# Fitting a minibinder to phosphate acetyltransferase

An isoleucine in a loop of bacterial phosphate acetyltransferase offers a binder two kinds of contact: a greasy side chain to lean on and a backbone to hydrogen-bond with. Here we follow variants of a 65-residue minibinder set against that loop and the nearby helices. All structures and outcomes come from computational prediction, and none is measured.

Target sequence: MKPLDRIHEAAKALDRHIILPEGEDPRVAEAARRLLAAGLARVTLMGGPEIPGAGRIDPAGGPDLAELADHWHRMRAARGMTAERALTEMRDPIRQAAMRVRLGQADGTVGGAVATTADTVRAALQIIGKAPGAGIVSSFFLMLSCGPGAPVRGGMIFADCGLVIQPDARELAAIALSAADSCRRILAEEPRVALLSFSTAGSAEHPSLGRIREALALIRAAAPGLEVDGEMQFDAALDEAIRARKAPESPLTGRPNVFVFPDLADGNIGYKIAERLAGLTAIGPILQGLAKPANDLSRACSVKDIVNATAITAMQTK

Starting binder: MIDVPREDLIRAILRLAARHARENPDNPDLIPNYYAIDYDSETRATAHLFNYEGDFALLLHFRLR

A model of the two together, with the target as the first chain:
């Protein structure tokens, strides 16, 4: 019934190993204790207190630092990386955690409670990289509606609201396909995707609509079994009676659970309106399309945010 | 460096990213595909813009009103 409780229960069953590189932060240490007590994941911390049942790594002095640095050096040598710079970079807990995930020593990582979002996201992009076939790395918000009297119940995905500035048609298609995959992994639902706009089924003419229509064609070619439609105004996407009137030929068989915004401005405004006025809980941004999962926290995050991000990161390994 | 109302921050980032891309049309390393905003204080933010490989393309410093 509650989507977040379902995510936590599924994460327990996966028994994934997540690195929390900011072990010196008291919030991260407490989240590790809660994760272990609840059986949500196996945890390794970098630095900080020894926590019973958790692994612990000294990122600056461990016996495998030179091997990690050598690997990083080889990856970036064509871009001018020196062995000295690679060693320095691998002492950084955020970057070392990403490298250990890349090398299969853990299933995922969650950082950014102390480190900046820029450092955390760049480490994931540079060291883990995109999954084969993903096109690009993008983000989504998990939007949860669980309160009593909520007009829409359950979870849905808003993408991309936090990372990709201005996707072209191919990139917008990649965002949609990744978000559909995220719907399957995180919500355990078959995706129904709406590409959002200010136009429904050609009701408006504007040069920006061509990009969305091209993205739709690309999605349908790449995933012919996926329920997807666009361009579509939000009311037509959400309300079946409005959709039947404005887009009678729509292939959507029910309410979309994946909403794809045409650019950063629309996505950012959209998720904040949903959170602040409709009372949805917004969890994210969550990175998608990486070869292995890595996620960023707010520097203002709570212990609960760290626990939830870790459970979601575990779910992305399925 | 850039003085902007808080509600206009995203619009300002988009406009400056687009200008930067137009000014560097033949260098894909300088195309700002991604962004991350770090709030340095209640009145200061830094937008880090980077390409699809995660390499730095543009840094923007804002004062928020």
């Amino acid at each position: 019934m509650k989507p977040l409780d379902r995510i936590h229960e599924a994460a327990k069953a996966l028994d994934r190993h997540i690195i929390l590189p900011e072990g010196e932060d008291p919030r991260v240490a407490e989240a590790a204790r809660r994760l272990l007590a609840a059986g949500l994941a196996r945890v390794t911390l970098m630095g900080g207190p020894e926590i019973p049942g958790a692994g612990r790594i000294d990122p600056a002095g461990g016996p495998d630092l030179a091997e990690l640095a050598d690997h990083w050096h080889r990856m970036r040598a064509a871009r001018g990386m020196t062995a000295e710079r690679a060693l320095t970079e691998m002492r950084d807990p955020i970057r070392q955690a990403a490298m250990r995930v890349r090398l299969g020593q853990a299933d995922g990582t969650v950082g950014g409670a102390v480190a900046t979002t820029a450092d955390t996201v760049r480490a994931a992009l540079q060291i883990i990289g995109k999954a084969p076939g993903a096109g690009i790395v993008s983000s989504f918000f998990l939007m949860l509606s669980c309160g009593p009297g909520a007009p829409v119940r359950g979870g849905m995905i808003f993408a991309d609201c936090g990372l990709v500035i201005q996707p072209d048609a191919r990139e917008l298609a990649a965002i949609a396909l990744s978000a559909a995959d995220s719907c399957r992994r995180i919500l355990a639902e078959e995706p129904r995707v709406a590409l959002l706009s200010f136009s429904t089924a050609g009701s408006a003419e504007h040069p920006s609509l061509g990009r969305i229509r091209e993205a739709l064609a690309l999605i349908r070619a790449a995933a012919p079994g996926l329920e997807v439609d666009g361009e579509m105004q939000f009311d037509a996407a959400l309300d079946e009676a409005i959709r039947a009137r404005k887009a009678p030929e729509s292939p959507l068989t029910g309410r979309p659970n994946v909403f794809v915004f045409p650019d950063l401005a629309d996505g950012n405004i959209g998720y904040k309106i949903a959170e602040r006025l409709a009372g949805l809980t917004a969890i994210g941004p969550i990175l998608q399309g990486l070869a292995k999962p890595a996620n960023d926290l707010s520097r203002a995050c709570s212990v609960k945010d760290i626990v939830n991000a870790t459970a979601i990161t575990a779910m992305q390994t399925k | 460096m850039i003085d902007v109302p808080r509600e206009d921050l995203i619009r300002a980032i988009l406009r400056l990213a687009a200008r930067h891309a137009r000014e560097n049309p033949d260098n894909p390393d300088l195309i700002p595909n991604y962004y991350a905003i770090d709030y340095d204080s209640e009145t200061r933010a830094t937008a880090h813009l980077f390409n699809y490989e995660g390499d730095f393309a543009l840094l923007l410093h804002f004062r928020l009103r």

The isoleucine is the target's I165. In the starting model, N33 and Y35 on the binder's second strand pair with the backbone of target I165 and L163. Each mutation is made in the parent sequence, meaning the best binder so far, and judged against it.

## 1. Y35V

Should Y35V go into the affinity-maturation round? Yes; it is predicted to boost binding. On strand 2, valine keeps tyrosine's backbone hydrogen bond to target L163 and its packing on I165, but gives up packing on L163 and L264. Binder I10 now reaches target A265 and N268, suggesting that a smaller side chain lets the binder settle closer. Y35V joins the parent sequence.

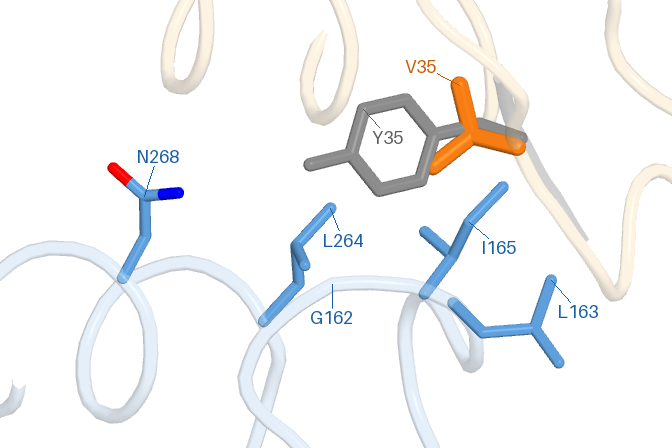
Y35V, with the old side chain in gray, the new one in orange, and target residues including L163, I165 and L264 in blue. In every panel, a dashed line is a polar contact in that particular model; only those that persist from model to model count as bonds in the text.

## 2. A36T

What does A36T do to binding? Nothing notable; predicted binding holds steady. This strand 2 alanine rests on target T117 and A118. The slightly larger threonine also reaches V121, to no clear benefit, so alanine stays.

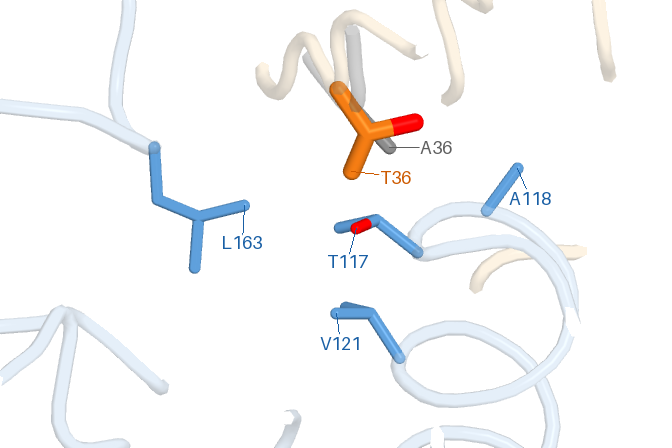
A36T beside target T117, A118 and V121.

## 3. D38E

With D38E, is binding tightened or loosened? Seemingly neither, in the model. Aspartate on strand 2 hydrogen-bonds to the backbone of target T117 and A118 and forms a salt bridge with R299. Of these bonds, the longer glutamate keeps only the one to T117, so the others appear dispensable. D38 is retained.

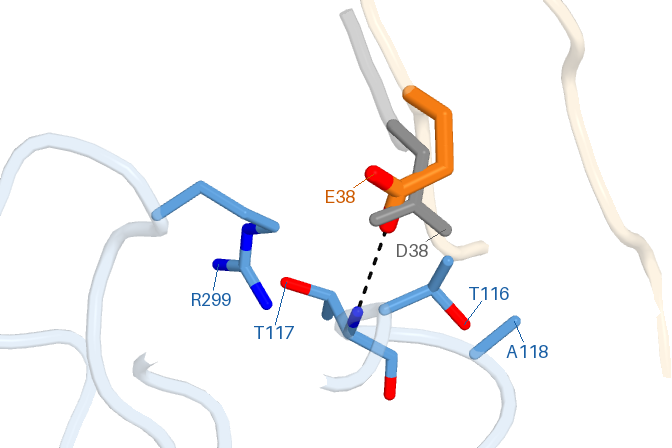
D38E with target T116, T117, A118 and R299.

## 4. I37E

Does I37E belong in the next round? No; it is predicted to undermine binding severely. The strand 2 isoleucine only grazes target T117, yet with glutamate the binder has no reliable placement. The contacts do not explain this, though isoleucine may support the binder's own fold.

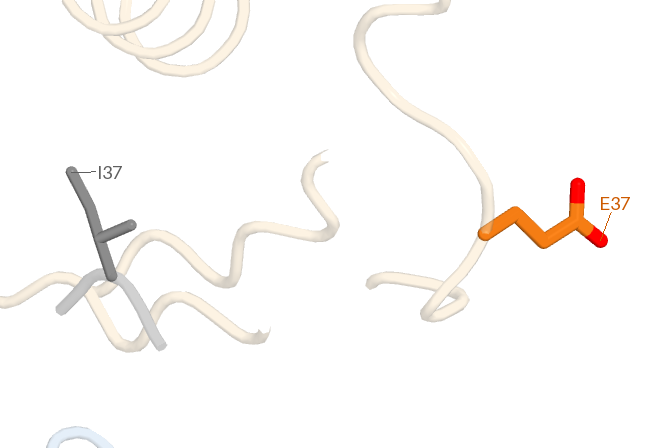
I37E laid onto the parent's pose, with no target residue near enough to draw.

## 5. V35A

How does V35A affect binding? Very little, by prediction. Alanine preserves both the backbone bond to target L163 and the contact with I165. A small nonpolar residue seems sufficient at this strand position, and the parent sequence keeps valine.

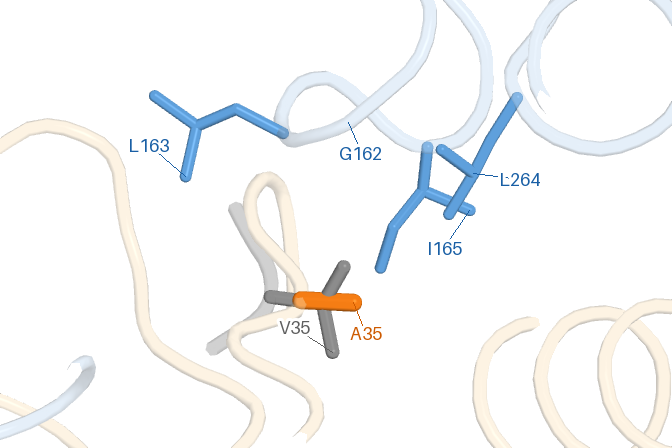
V35A near target L163, I165 and L264.

## 6. Y34N

Does Y34N tighten or loosen binding? Neither, as computed. The strand 2 tyrosine lies across target L125, V137, L163 and V164 and hydrogen-bonds to the V137 backbone, whereas asparagine touches only L163. Binder F50 picks up target V121, L125 and L163, which may compensate. Tyrosine stays.

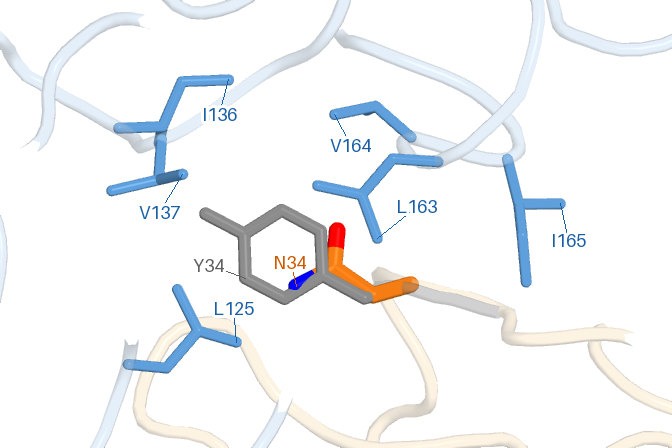
Y34N among target L125, V137, L163 and V164.

## 7. G54R

Should G54R be carried forward? No; predicted binding falls sharply. The loop glycine's backbone hydrogen-bonds to target Q126. Arginine loses that bond and merely brushes R79, while binder I10 and L14 lose contacts too. The loop may need glycine's small size or flexibility to seat the binder.

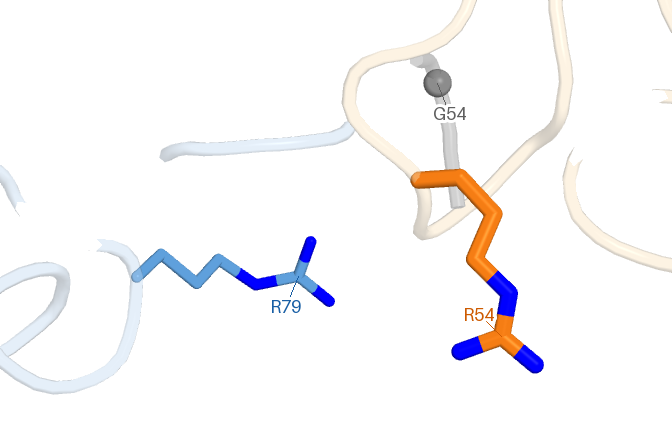
G54R near target R79, with the old binder laid onto the new pose.

## 8. F50W

What does F50W do to binding? Modelled binding stays level. On strand 3, phenylalanine contacts target A118 and R122, and tryptophan's larger ring adds V121 and L125. The target helix evidently has room for it, but the extra coverage earns nothing clear and F50 remains.

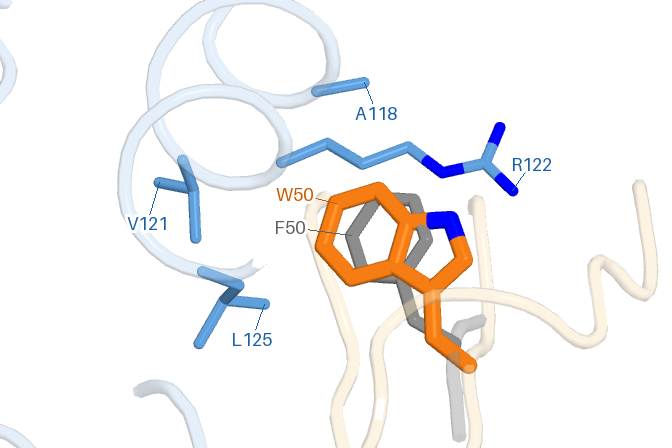
F50W against target A118, V121, R122 and L125.

## 9. L49R

With L49R, is binding tightened or loosened? Greatly loosened, by the look of the prediction. The strand 3 leucine rests against target I165, and the arginine variant cannot be placed with confidence. A long, charged side chain probably fits poorly in this hydrophobic spot.

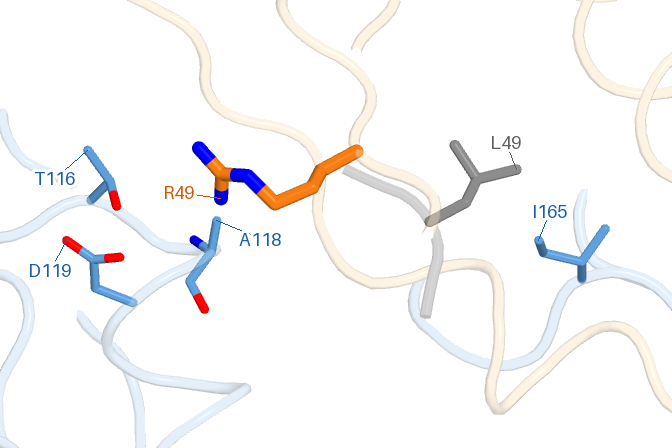
L49R laid onto the parent's pose, with target T116, A118, D119 and I165.

## 10. Y34L

Should Y34L go into affinity maturation? It is optional; predicted binding seems unaffected. Leucine keeps this strand position in touch with target L125, L163 and V164 but loses V137. As with asparagine, tyrosine's hydrogen bond appears expendable. The parent sequence is unchanged.

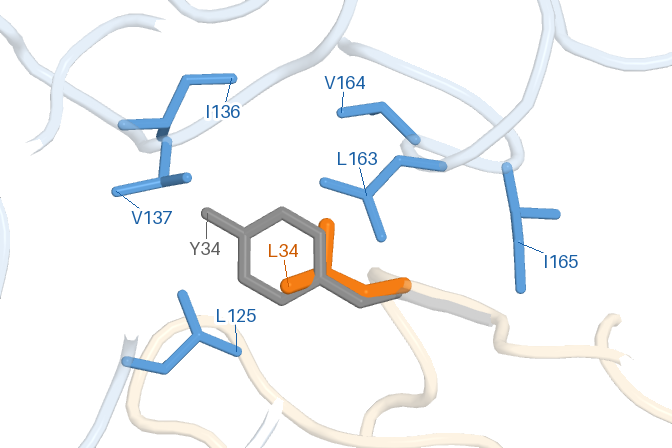
Y34L with target L125, V137, L163 and V164.

## 11. L14Q

What does L14Q do to binding? It strengthens predicted binding. Leucine on helix 1 makes nonpolar contacts with target I165, L264 and A265. Glutamine lets go of the last two, but still leans on I165 and adds a hydrogen bond to its backbone. Satisfying that polar group, which leucine's side chain cannot do, plausibly explains the gain. L14Q joins Y35V in the parent sequence.

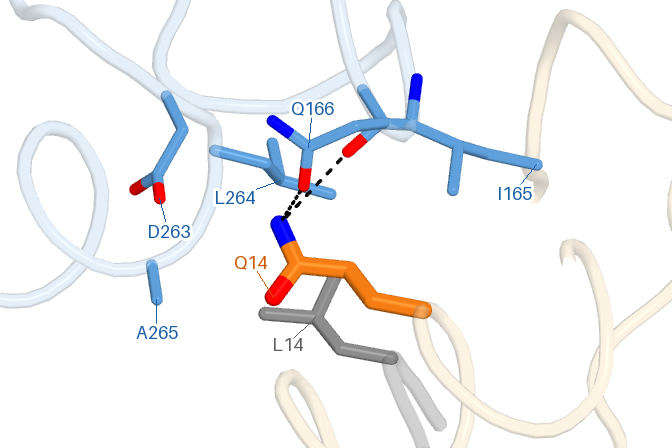
L14Q beside target I165, L264 and A265.

## 12. V35E

Is binding tighter or looser with V35E? Far looser, according to the model. Valine sits against target I165 while its backbone pairs with L163, and glutamate leaves no dependable binding arrangement. Since valine and alanine both suit this strand position, burying a charge is the likely problem.

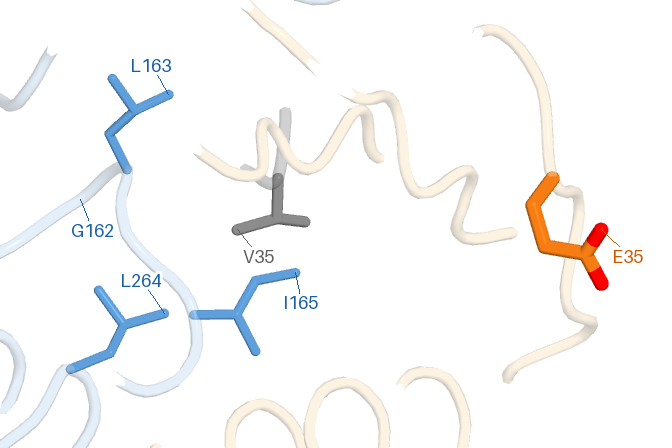
V35E laid onto the parent's pose, near target L163, I165 and L264.

## 13. P32M

Is P32M worth taking forward? No; it is expected to weaken binding. Proline and methionine both only skim target I165 from a binder loop, and the variant even gains contacts elsewhere, so the interface offers no explanation. Proline's rigidity may help position the strand that follows.

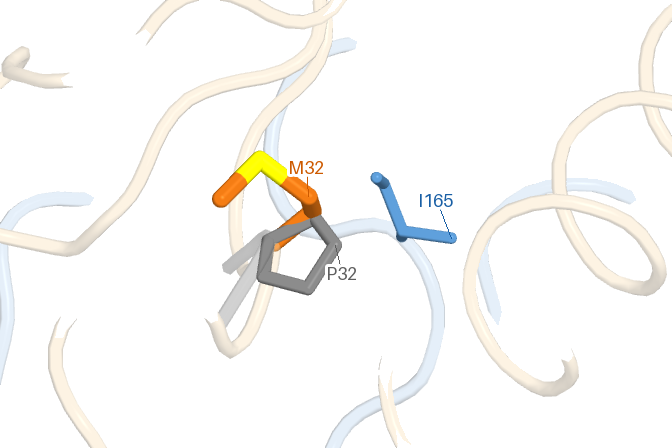
P32M next to target I165.

## 14. A17L

How does A17L affect binding? It weakens computed binding greatly. Both residues touch target I165 from helix 1. With leucine, however, binder Q14 loses its packing on that isoleucine, and binder D29 its salt bridge to target R79. Despite some new contacts, the added bulk seems to push the binder out of position.

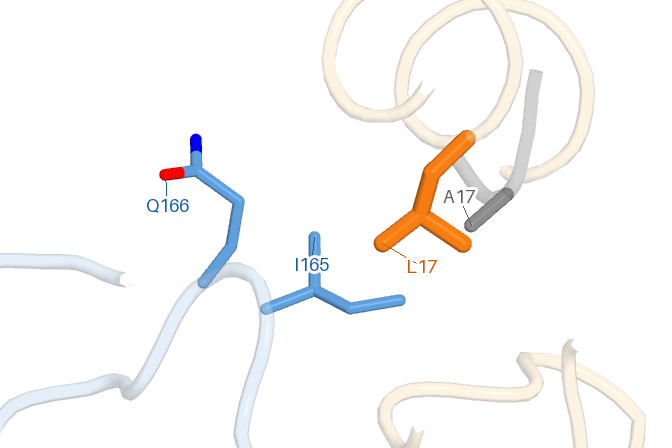
A17L beside target I165 and Q166.

## 15. D29N

Does D29N tighten or loosen binding? Seemingly neither, by prediction. The loop aspartate forms a salt bridge with target R79, which neutral asparagine scarcely contacts. That charge pair appears to contribute little by itself. D29 stays.

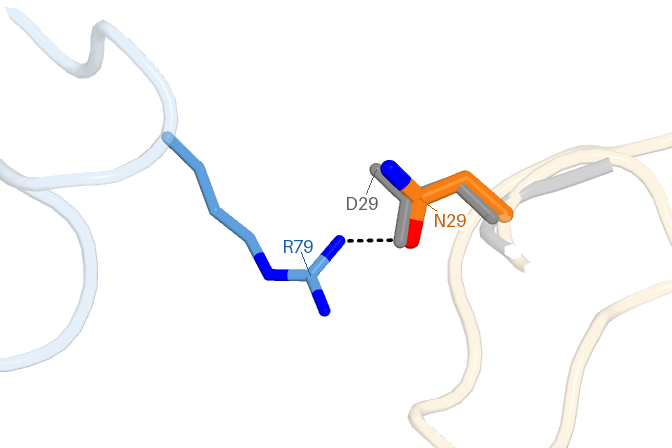
D29N with target R79.

## 16. Y52R

Should Y52R enter the maturation round? It is optional; modelled binding is about the same. The loop tyrosine lies against target I136 and E171 and hydrogen-bonds to the latter. Arginine replaces these contacts with a salt bridge to E171, apparently an even trade, and is not carried forward.

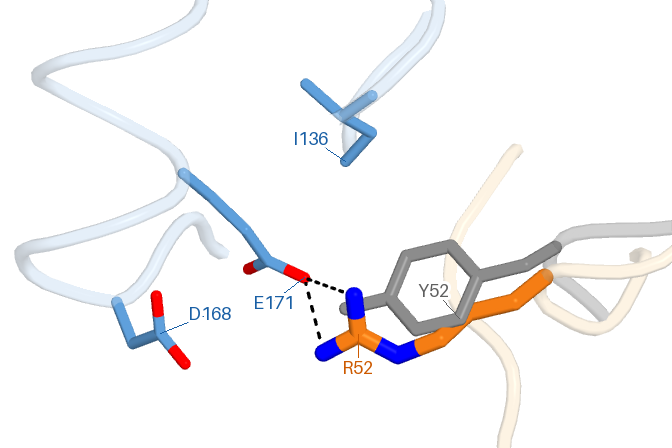
Y52R near target I136, D168 and E171.

## 17. A36H

What does A36H do to binding? It weakens predicted binding. Histidine touches target T117 and A118 just as alanine does, but its strand 2 neighbour D38 loses its hold on target T116 and T117. Given that threonine is tolerated, the ring may simply be too large.

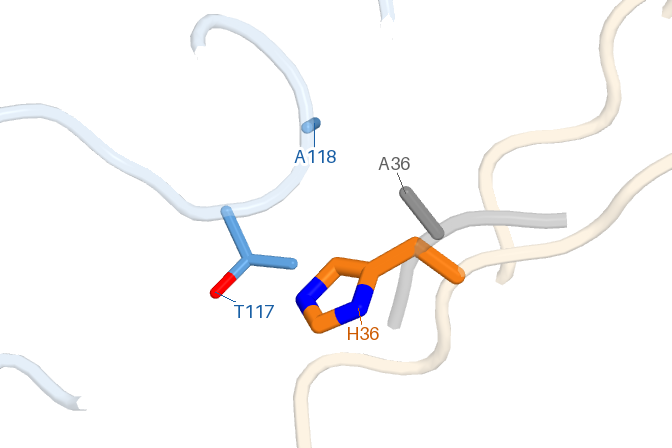
A36H against target T117 and A118.

## What this target wants

The best design overall is Y35V/L14Q, which is predicted to bind far better than the start and has a confidently modelled interface.

Final binder: MIDVPREDLIRAIQRLAARHARENPDNPDLIPNYVAIDYDSETRATAHLFNYEGDFALLLHFRLR

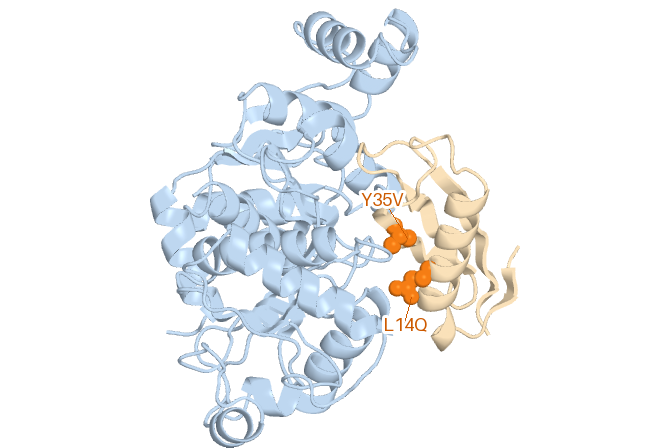
The final complex, with the target in pale blue, the binder in pale orange and the Y35V/L14Q side chains as orange spheres.

The predictions favor a binder built around target I165. Binder positions 33 and 35 pair with the backbone of its loop, while 14, 17, 35 and 49 gather around the isoleucine. The preferred side chains are a hydrogen-bonding glutamine at 14, a compact alanine at 17, a small nonpolar residue at 35 and a hydrophobic leucine at 49.

Further out, the models favor alanine or threonine at binder position 36 and keeping P32, I37 and G54, possibly for the shape they give the binder. Positions 29, 34, 38, 50 and 52 all contact the target but tolerate the substitutions tried.

The changes to avoid, by these predictions, are glutamate at 35 or 37, arginine at 49 or 54, methionine at 32, and bulk at 17, 35 or 36. A close, uncrowded fit around the target's loop appears to matter more than extra contacts elsewhere.